# Residue replacements in a nanobody designed against a LysR family transcriptional regulator

The target is a LysR family transcriptional regulator from Pseudomonadota, possibly a single domain of it.

Target sequence: MLDGMSIDQLRTFVAAVDEGSFSAAGRKLHRAQSVVSATLANLESQVGFPLFDRTGRFPKLTEAGIALLEAARHVTDGMDAFKAKARTLAEGLEPELAVSVDVMFPIENLTVAVKEFHKTFPATPLHLYVEPLGGGASTVTFRALSGGDYRFAT

Starting nanobody, numbered sequentially along the chain: QVQLQESGGGLVQPGGSLRLSCAASGRTFSRYAMGWFRQAPGKGREFVASINSGDDDTDYTDSVKGRFTISRDNAKNTMYLQMNNLKPEDTATYYCARSSVGIFSDNPDYFDHWGQGTQVTVSS

This is the structural model for those sequences.
Amino acid sequence: MLDGMSIDQLRTFVAAVDEGSFSAAGRKLHRAQSVVSATLANLESQVGFPLFDRTGRFPKLTEAGIALLEAARHVTDGMDAFKAKARTLAEGLEPELAVSVDVMFPIENLTVAVKEFHKTFPATPLHLYVEPLGGGASTVTFRALSGGDYRFAT
Amino acid sequence: QVQLQESGGGLVQPGGSLRLSCAASGRTFSRYAMGWFRQAPGKGREFVASINSGDDDTDYTDSVKGRFTISRDNAKNTMYLQMNNLKPEDTATYYCARSSVGIFSDNPDYFDHWGQGTQVTVSS
């Protein structure tokens, strides 16, 4: 049952607690209050106990809800940290790459390597240099302008 | 550092009214659920009223419903308790408290800051 849980459910839980109502959480998350309520009911079903007491006019946080709040914050903070690191790595990629191939390198294998590069880096311009490298190269190395290399097997 | 300070307590005749204020230092007042609790001599601290941070949803203990109104002014970092039609059983020290979260829990163990209290005495 816990395998069906999502980051979106945990963000919704943290938002409801921090914003002080399901309606306020909906405004923060740009969702209808009914979607927030359904998301939280599904999360409660998956963990197997209520996080909110709904017997009164307005939801109250249960003892179990309080106990899971810090765990939920750790998960959502960890996802935010992951996203921040991914953004930094994406911004650090070179705007273009250069590749040198031996004049004897099979054109079919070069085509495969270029295709795989384009799948990986669809927005990155590629500069192709065909040179007499001497030594029968069997791999294609893509060189970043910053000095890093990317290798593709053929 | 958050500090809470109650004011507005006093002596009043049955049927009278008082308005309690709770001023908070710091700038985090609007983020948290707030509550009023009271303690009569020789008794435990009991829940009176609460207000959540979002939409200002309120709740009351049964004995004060219809007589007491909780409200807050986030611009002034101040919470209020309007107490009407006061009865001798309302005599107690009234405490304001701040929850650690924006949604109310009625367990006093989950309030992380408390005021020093203000005395309300209802007698003829």

All structures and binding outcomes described here are computed predictions, not measurements.

Trial 1. S53G+D57N in the binder is expected to lower affinity relative to the starting design, which remains the baseline. In CDR2, Ser53 hydrogen-bonds to the backbone of target Glu19, and Asp57 rests against target Phe58. The variant cannot be placed reliably on the target. Losing the serine hydroxyl may contribute, but the replacements are not tested separately.

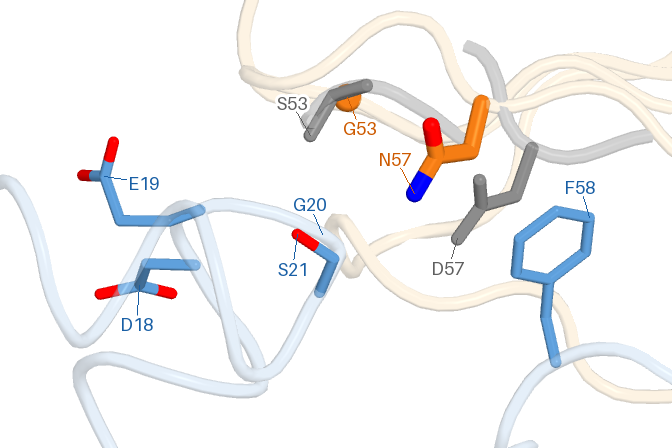
S53G+D57N near target Glu19 and Phe58, with old side chains in gray, new ones in orange and target residues in blue. Here and below, any dashes link polar atoms that lie close in one sampled model; a bond that most other predictions lack is treated as absent in the text.

Trial 2. D57N+V101T+D109K is predicted to weaken binding greatly and is not kept. In the baseline's CDR3, Val101 lies against target Val17, while Asp109 has no stable partner. No dependable bound arrangement emerges for the variant. Threonine resembles valine in shape, but its hydroxyl may be poorly suited to a nonpolar neighbor.

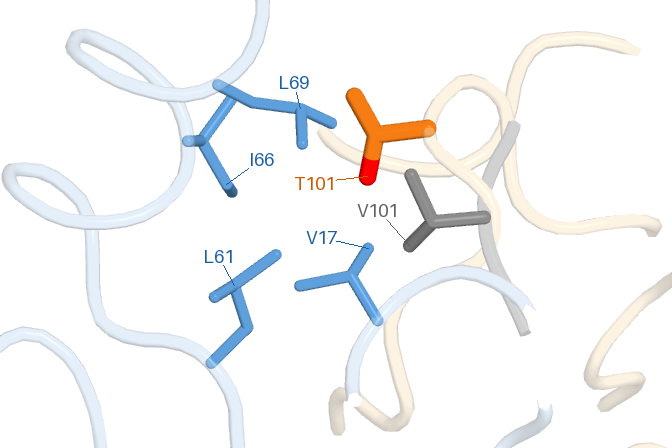
V101T overlaid on the baseline pose, with target Val17, Leu61, Ile66 and Leu69.

Trial 3. The computed binding call for D57A+I103R is a large loss, so the baseline stands. Binder Ile103 nestles among target Gly20, Phe52 and Leu61 and forms a backbone hydrogen bond with target Val17. The variant's position is uncertain. Burying a charge in this largely hydrophobic pocket is probably costly, although alanine at 57 also offers target Phe58 less surface.

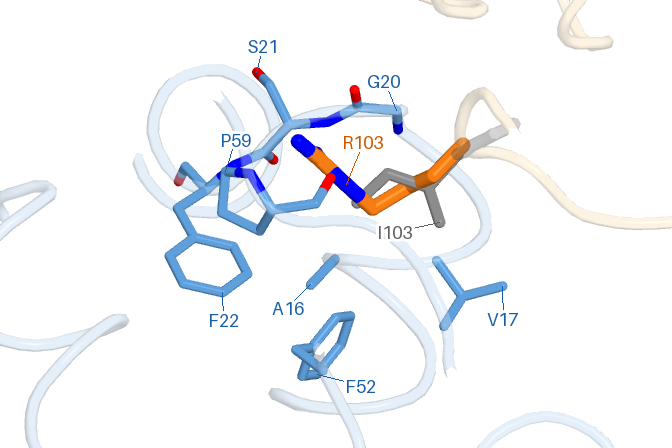
I103R overlaid on the baseline pose, with target Val17, Gly20, Phe22 and Phe52.

Trial 4. Judged against the baseline, the D57N+D109K+Y110A variant's predicted hold is firmer, and it becomes the baseline. Asn57 still meets target Phe58. Ala110 keeps the tyrosine's contact with target Ile66 but gives up target Glu63, which Lys109 now grazes. Binder Asn52 gains a hydrogen bond to the target's Gly20 backbone, and binder Asn107 settles against Ile66. A positive charge near Glu63 plausibly helps. Since D57N and D109K also occur in trial 2, suspicion there falls on V101T, though Y110A clouds the comparison.

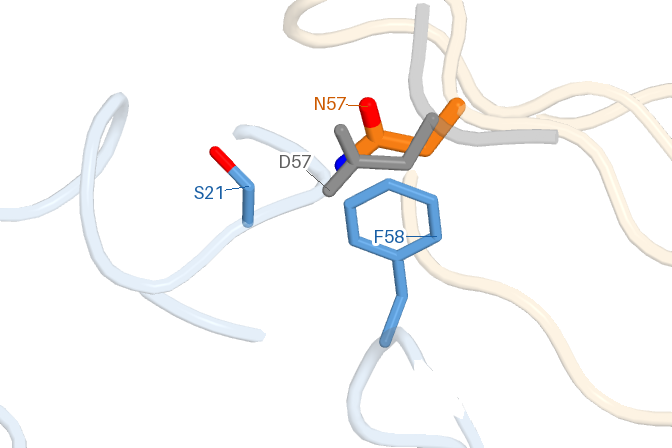
D57N beside target Ser21 and Phe58.

Trial 5. For the I103E+D106E variant, the modelled interface binds far worse, and the baseline is retained. Ile103 occupies the hydrophobic pocket and Asp106 forms a salt bridge with target Lys60, whereas the variant has no trustworthy placement. D106E preserves charge, so the likelier cause is again a charged side chain at 103.

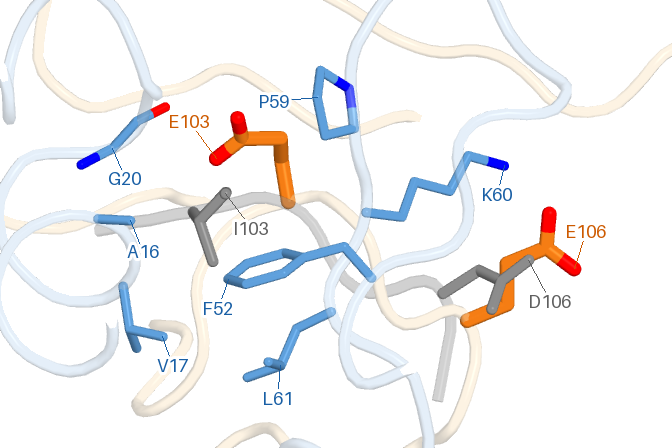
I103E+D106E overlaid on the baseline pose, with target Val17, Phe52, Lys60 and Leu61.

Trial 6. V101Y+S105L is expected to lower affinity and is set aside. Tyr101 reaches beyond target Val17 to Leu61, Ile66 and Leu69. Leu105 presses on target Leu61, Thr62 and Ile66, a surface that serine only skims. Binder Asn107 and Ala110, however, both lose Ile66, suggesting that the added bulk displaces existing packing.

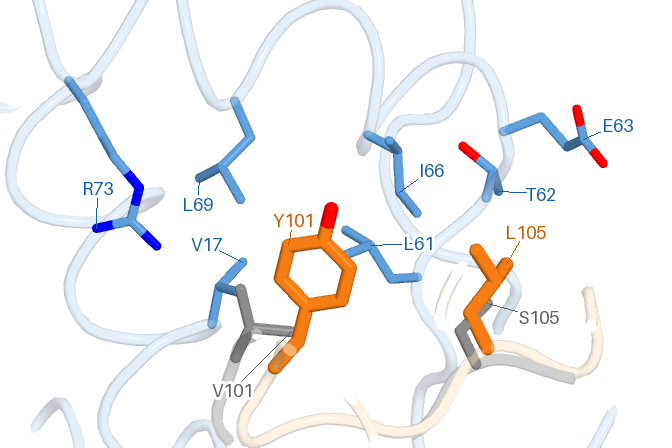
V101Y+S105L among target Val17, Leu61, Thr62, Ile66 and Leu69.

Trial 7. N57P+G102H+F104Q sharply weakens predicted binding and is discarded. In the baseline, Gly102 and Phe104 form backbone hydrogen bonds with target Val17 and Leu61 respectively, and Phe104 joins Asn57 against target Phe58. The variant's contacts cannot be assigned with confidence. Proline may distort CDR2, histidine may crowd the closely apposed backbones, and glutamine sacrifices nonpolar surface.

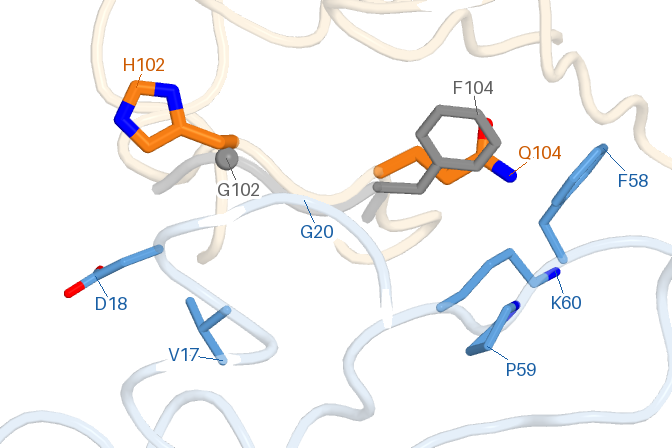
G102H+F104Q near target Val17, Asp18, Phe58 and Lys60.

Trial 8. The computed call for N57D+N107L is a gain, and both replacements enter the baseline. Residue 57 touches target Phe58 in either form. Where Asn107 meets only target Ile66, Leu107 also covers target Glu63, and binder Lys109 now lies against both. Better nonpolar coverage of this helix is the probable explanation.

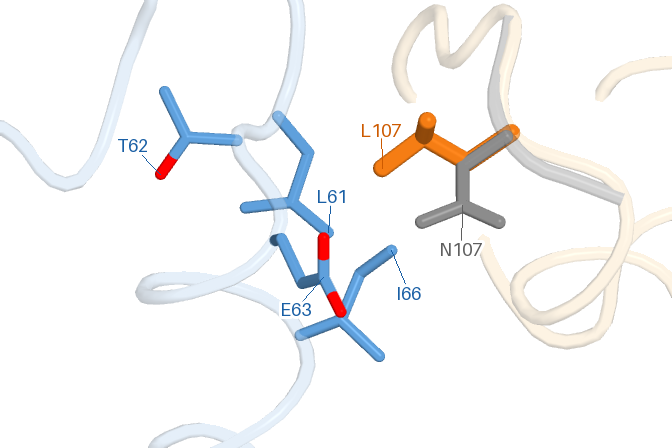
N107L beside target Thr62, Glu63 and Ile66.

Trial 9. Against that baseline, the D57N+I103M variant's modelled hold is firmer, and it is carried forward. Met103 keeps the isoleucine's contacts, including the backbone bond, and adds target Ala16, Phe22 and Lys60. Its flexible, uncharged chain appears to fill the pocket more completely. Residue 57 stays on target Phe58 and has now changed in both directions in improved variants, suggesting that the choice between aspartate and asparagine matters little.

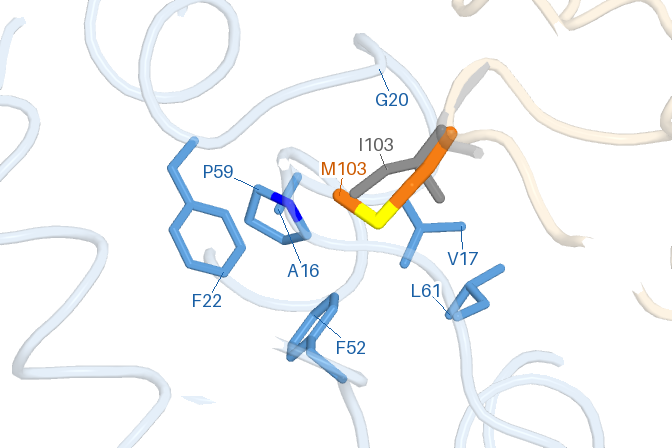
I103M among target Ala16, Val17, Phe22, Phe52 and Leu61.

Trial 10. With D55N+G102I, the interface is predicted to bind far worse, leaving the baseline unchanged. Asp55 hydrogen-bonds to target Ser21 and pairs with target Arg27, while Gly102 bonds to the target's Val17 backbone. No credible complex is obtained for the variant. Either the lost charge or a branched side chain at this close approach could be responsible.

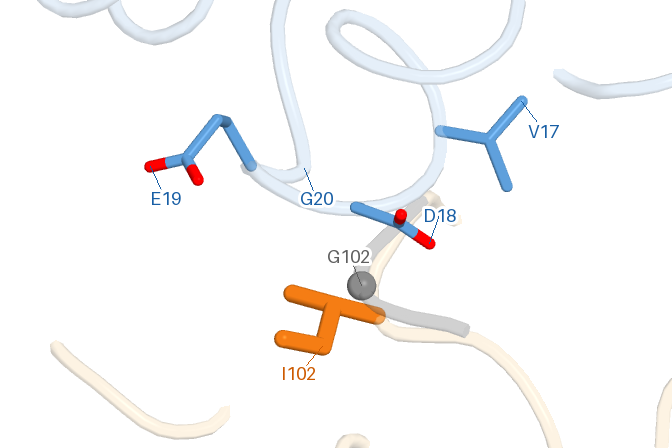
G102I beside target Val17, Asp18, Glu19 and Gly20.

Trial 11. S53R+K109V is expected to leave affinity about intact and is not adopted. Arg53 trades serine's bond to the target's Glu19 backbone for one to the Asp18 backbone and a salt bridge with Glu19. Val109 retains target Ile66 but forfeits the salt bridge to target Glu63. Binder Asn52 and Asp55 also lose their polar contacts, so gains and losses may cancel.

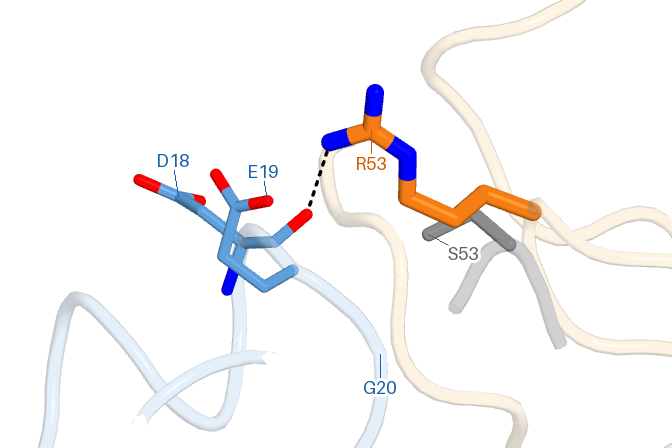
S53R beside target Asp18, Glu19 and Gly20.

Trial 12. R31Y+N52V greatly weakens computed binding and is rejected. Arg31 in CDR1 only brushes target Asp18, whereas Asn52 bonds to the target's Gly20 backbone. Neither new residue makes a lasting contact. Binder Ser53 also loses its bond to target Glu19, and binder Met103 loses target Leu61. Valine's side chain cannot form hydrogen bonds, which may unseat CDR2, although R31Y could contribute.

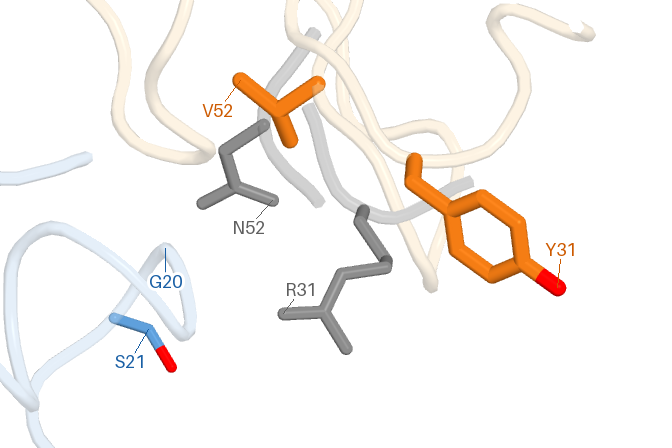
R31Y+N52V with target Gly20 and Ser21.

Trial 13. The predicted call for D55G+L107N is essentially no change, and the baseline stays. Gly55 abandons target Ser21 and Arg27. Asn107 keeps target Ile66 but, like binder Lys109, stops packing against target Glu63, while binder Met103 gains target Ser21. Asp55 thus seems dispensable, pointing toward G102I in trial 10. The result also tempers the case for leucine at 107, unless the replacements offset each other.

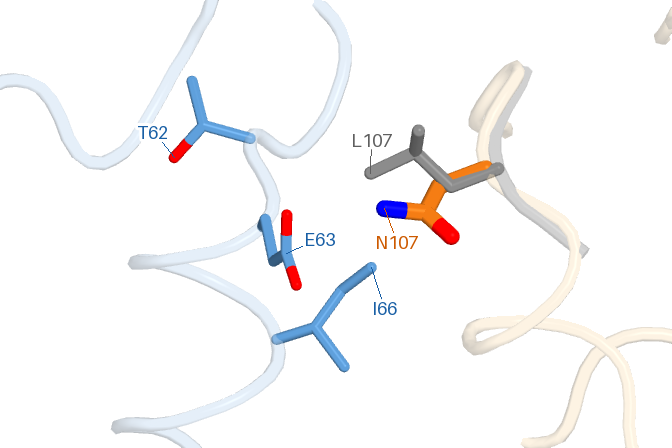
L107N beside target Thr62, Glu63 and Ile66.

Trial 14. Relative to the baseline, the V101R+D106N variant's predicted hold is far looser, and it is dropped. Arg101 keeps target Val17 and reaches target Leu69, bringing a charge onto hydrophobic surface. Asn106 touches target Lys60 without the former salt bridge, and binder Phe104 leaves target Phe58. The misplaced charge and the lost ion pair may both count.

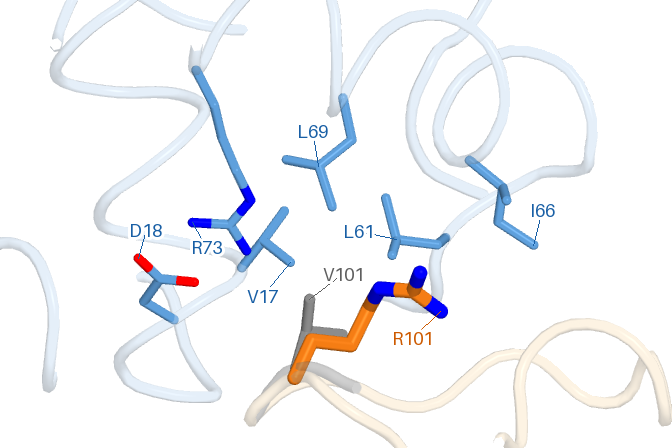
V101R among target Val17, Ile66, Leu69 and Arg73.

Trial 15. For G54I+F104Y, the modelled interface binds worse, so neither replacement is kept. Gly54's backbone bond to target Glu19 gives way to glancing contacts with target Glu19 and Ala24. Tyr104 stays on target Lys60 but loses target Phe58 and the backbone bond to Leu61. Binder Asp55 also loses its partners. The larger side chains may hinder backbone pairing in both loops.

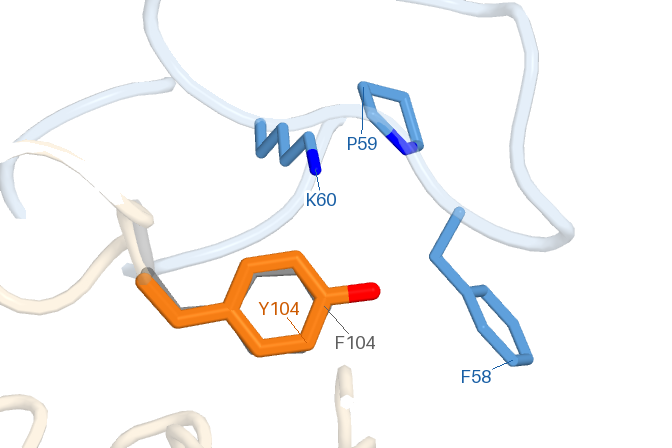
F104Y beside target Phe58, Pro59 and Lys60.

Trial 16. S100T+F104I is expected to raise affinity and gives the new baseline. Residue 100 has no persistent target contact before or after. Ile104 gives up target Phe58 but, unlike tyrosine, preserves the backbone bond to target Leu61 along with the Lys60 contact. Binder Asp55 loses its polar bonds, and binder Met103 loses Leu61. The contacts do not explain the gain.

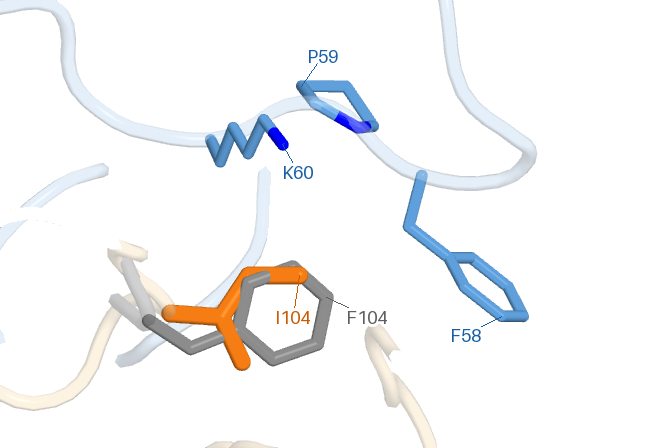
F104I beside target Phe58, Pro59 and Lys60.

Trial 17. G102R+I104L is predicted to weaken binding and is not retained. Leu104 reproduces the isoleucine's contacts, while Arg102 exchanges glycine's bond to target Val17 for contacts with target Asp18 and Glu19. Binder Asp55 regains its partners, but binder Met103 and Ser53 lose their hydrogen bonds to Val17 and Glu19 respectively. A large side chain at 102 probably shifts the loop out of register.

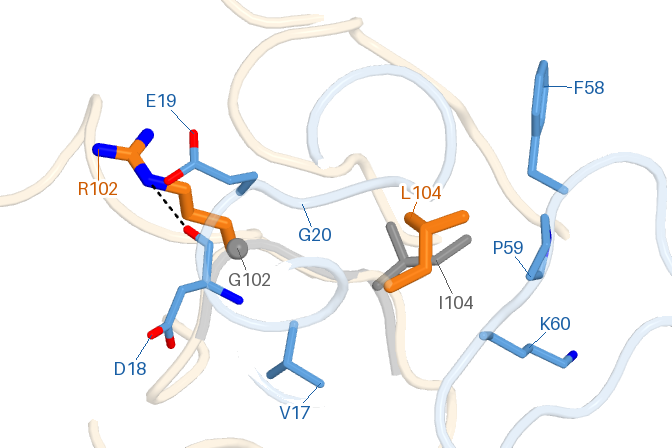
G102R+I104L with target Val17, Asp18, Glu19 and Lys60.

The best design is that of trial 16, which carries D57N+S100T+I103M+F104I+N107L+D109K+Y110A. Its interface is modelled with confidence, and it is predicted to bind far better than the starting nanobody.

Final sequence: QVQLQESGGGLVQPGGSLRLSCAASGRTFSRYAMGWFRQAPGKGREFVASINSGDDNTDYTDSVKGRFTISRDNAKNTMYLQMNNLKPEDTATYYCARSTVGMISDLPKAFDHWGQGTQVTVSS

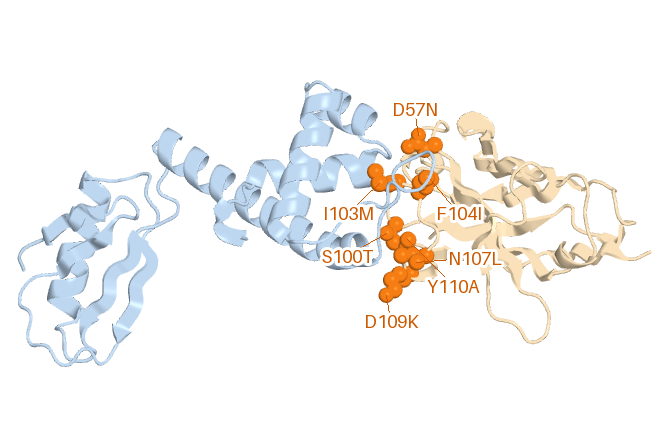
The final complex, with the target in pale blue, the binder in pale orange and side chains that differ from the start as orange spheres.

The predictions favor a binder whose CDR3 residues 102 to 104 pair with the backbone of target Val17 and Leu61. They prefer glycine at 102, a flexible hydrophobic residue such as methionine at 103, and a nonpolar residue at 104 that need not be aromatic. Around this core, they favor a compact valine at 101, aspartates at 59 and 106 facing target Lys60, and coverage of target Glu63 and Ile66, supplied here by Leu107 and Lys109 with some room for alternatives. In CDR2, they favor hydrogen bonds from positions 52 and 53 to the target backbone around Glu19 and Gly20, whereas the salt bridge from Asp55 appears optional.

Because replacements always come in groups, the features to avoid are inferences: charge at 103, polarity or bulk at 101, large side chains at 102 and perhaps 54, and extra contacts gained at the expense of the central backbone hydrogen bonds.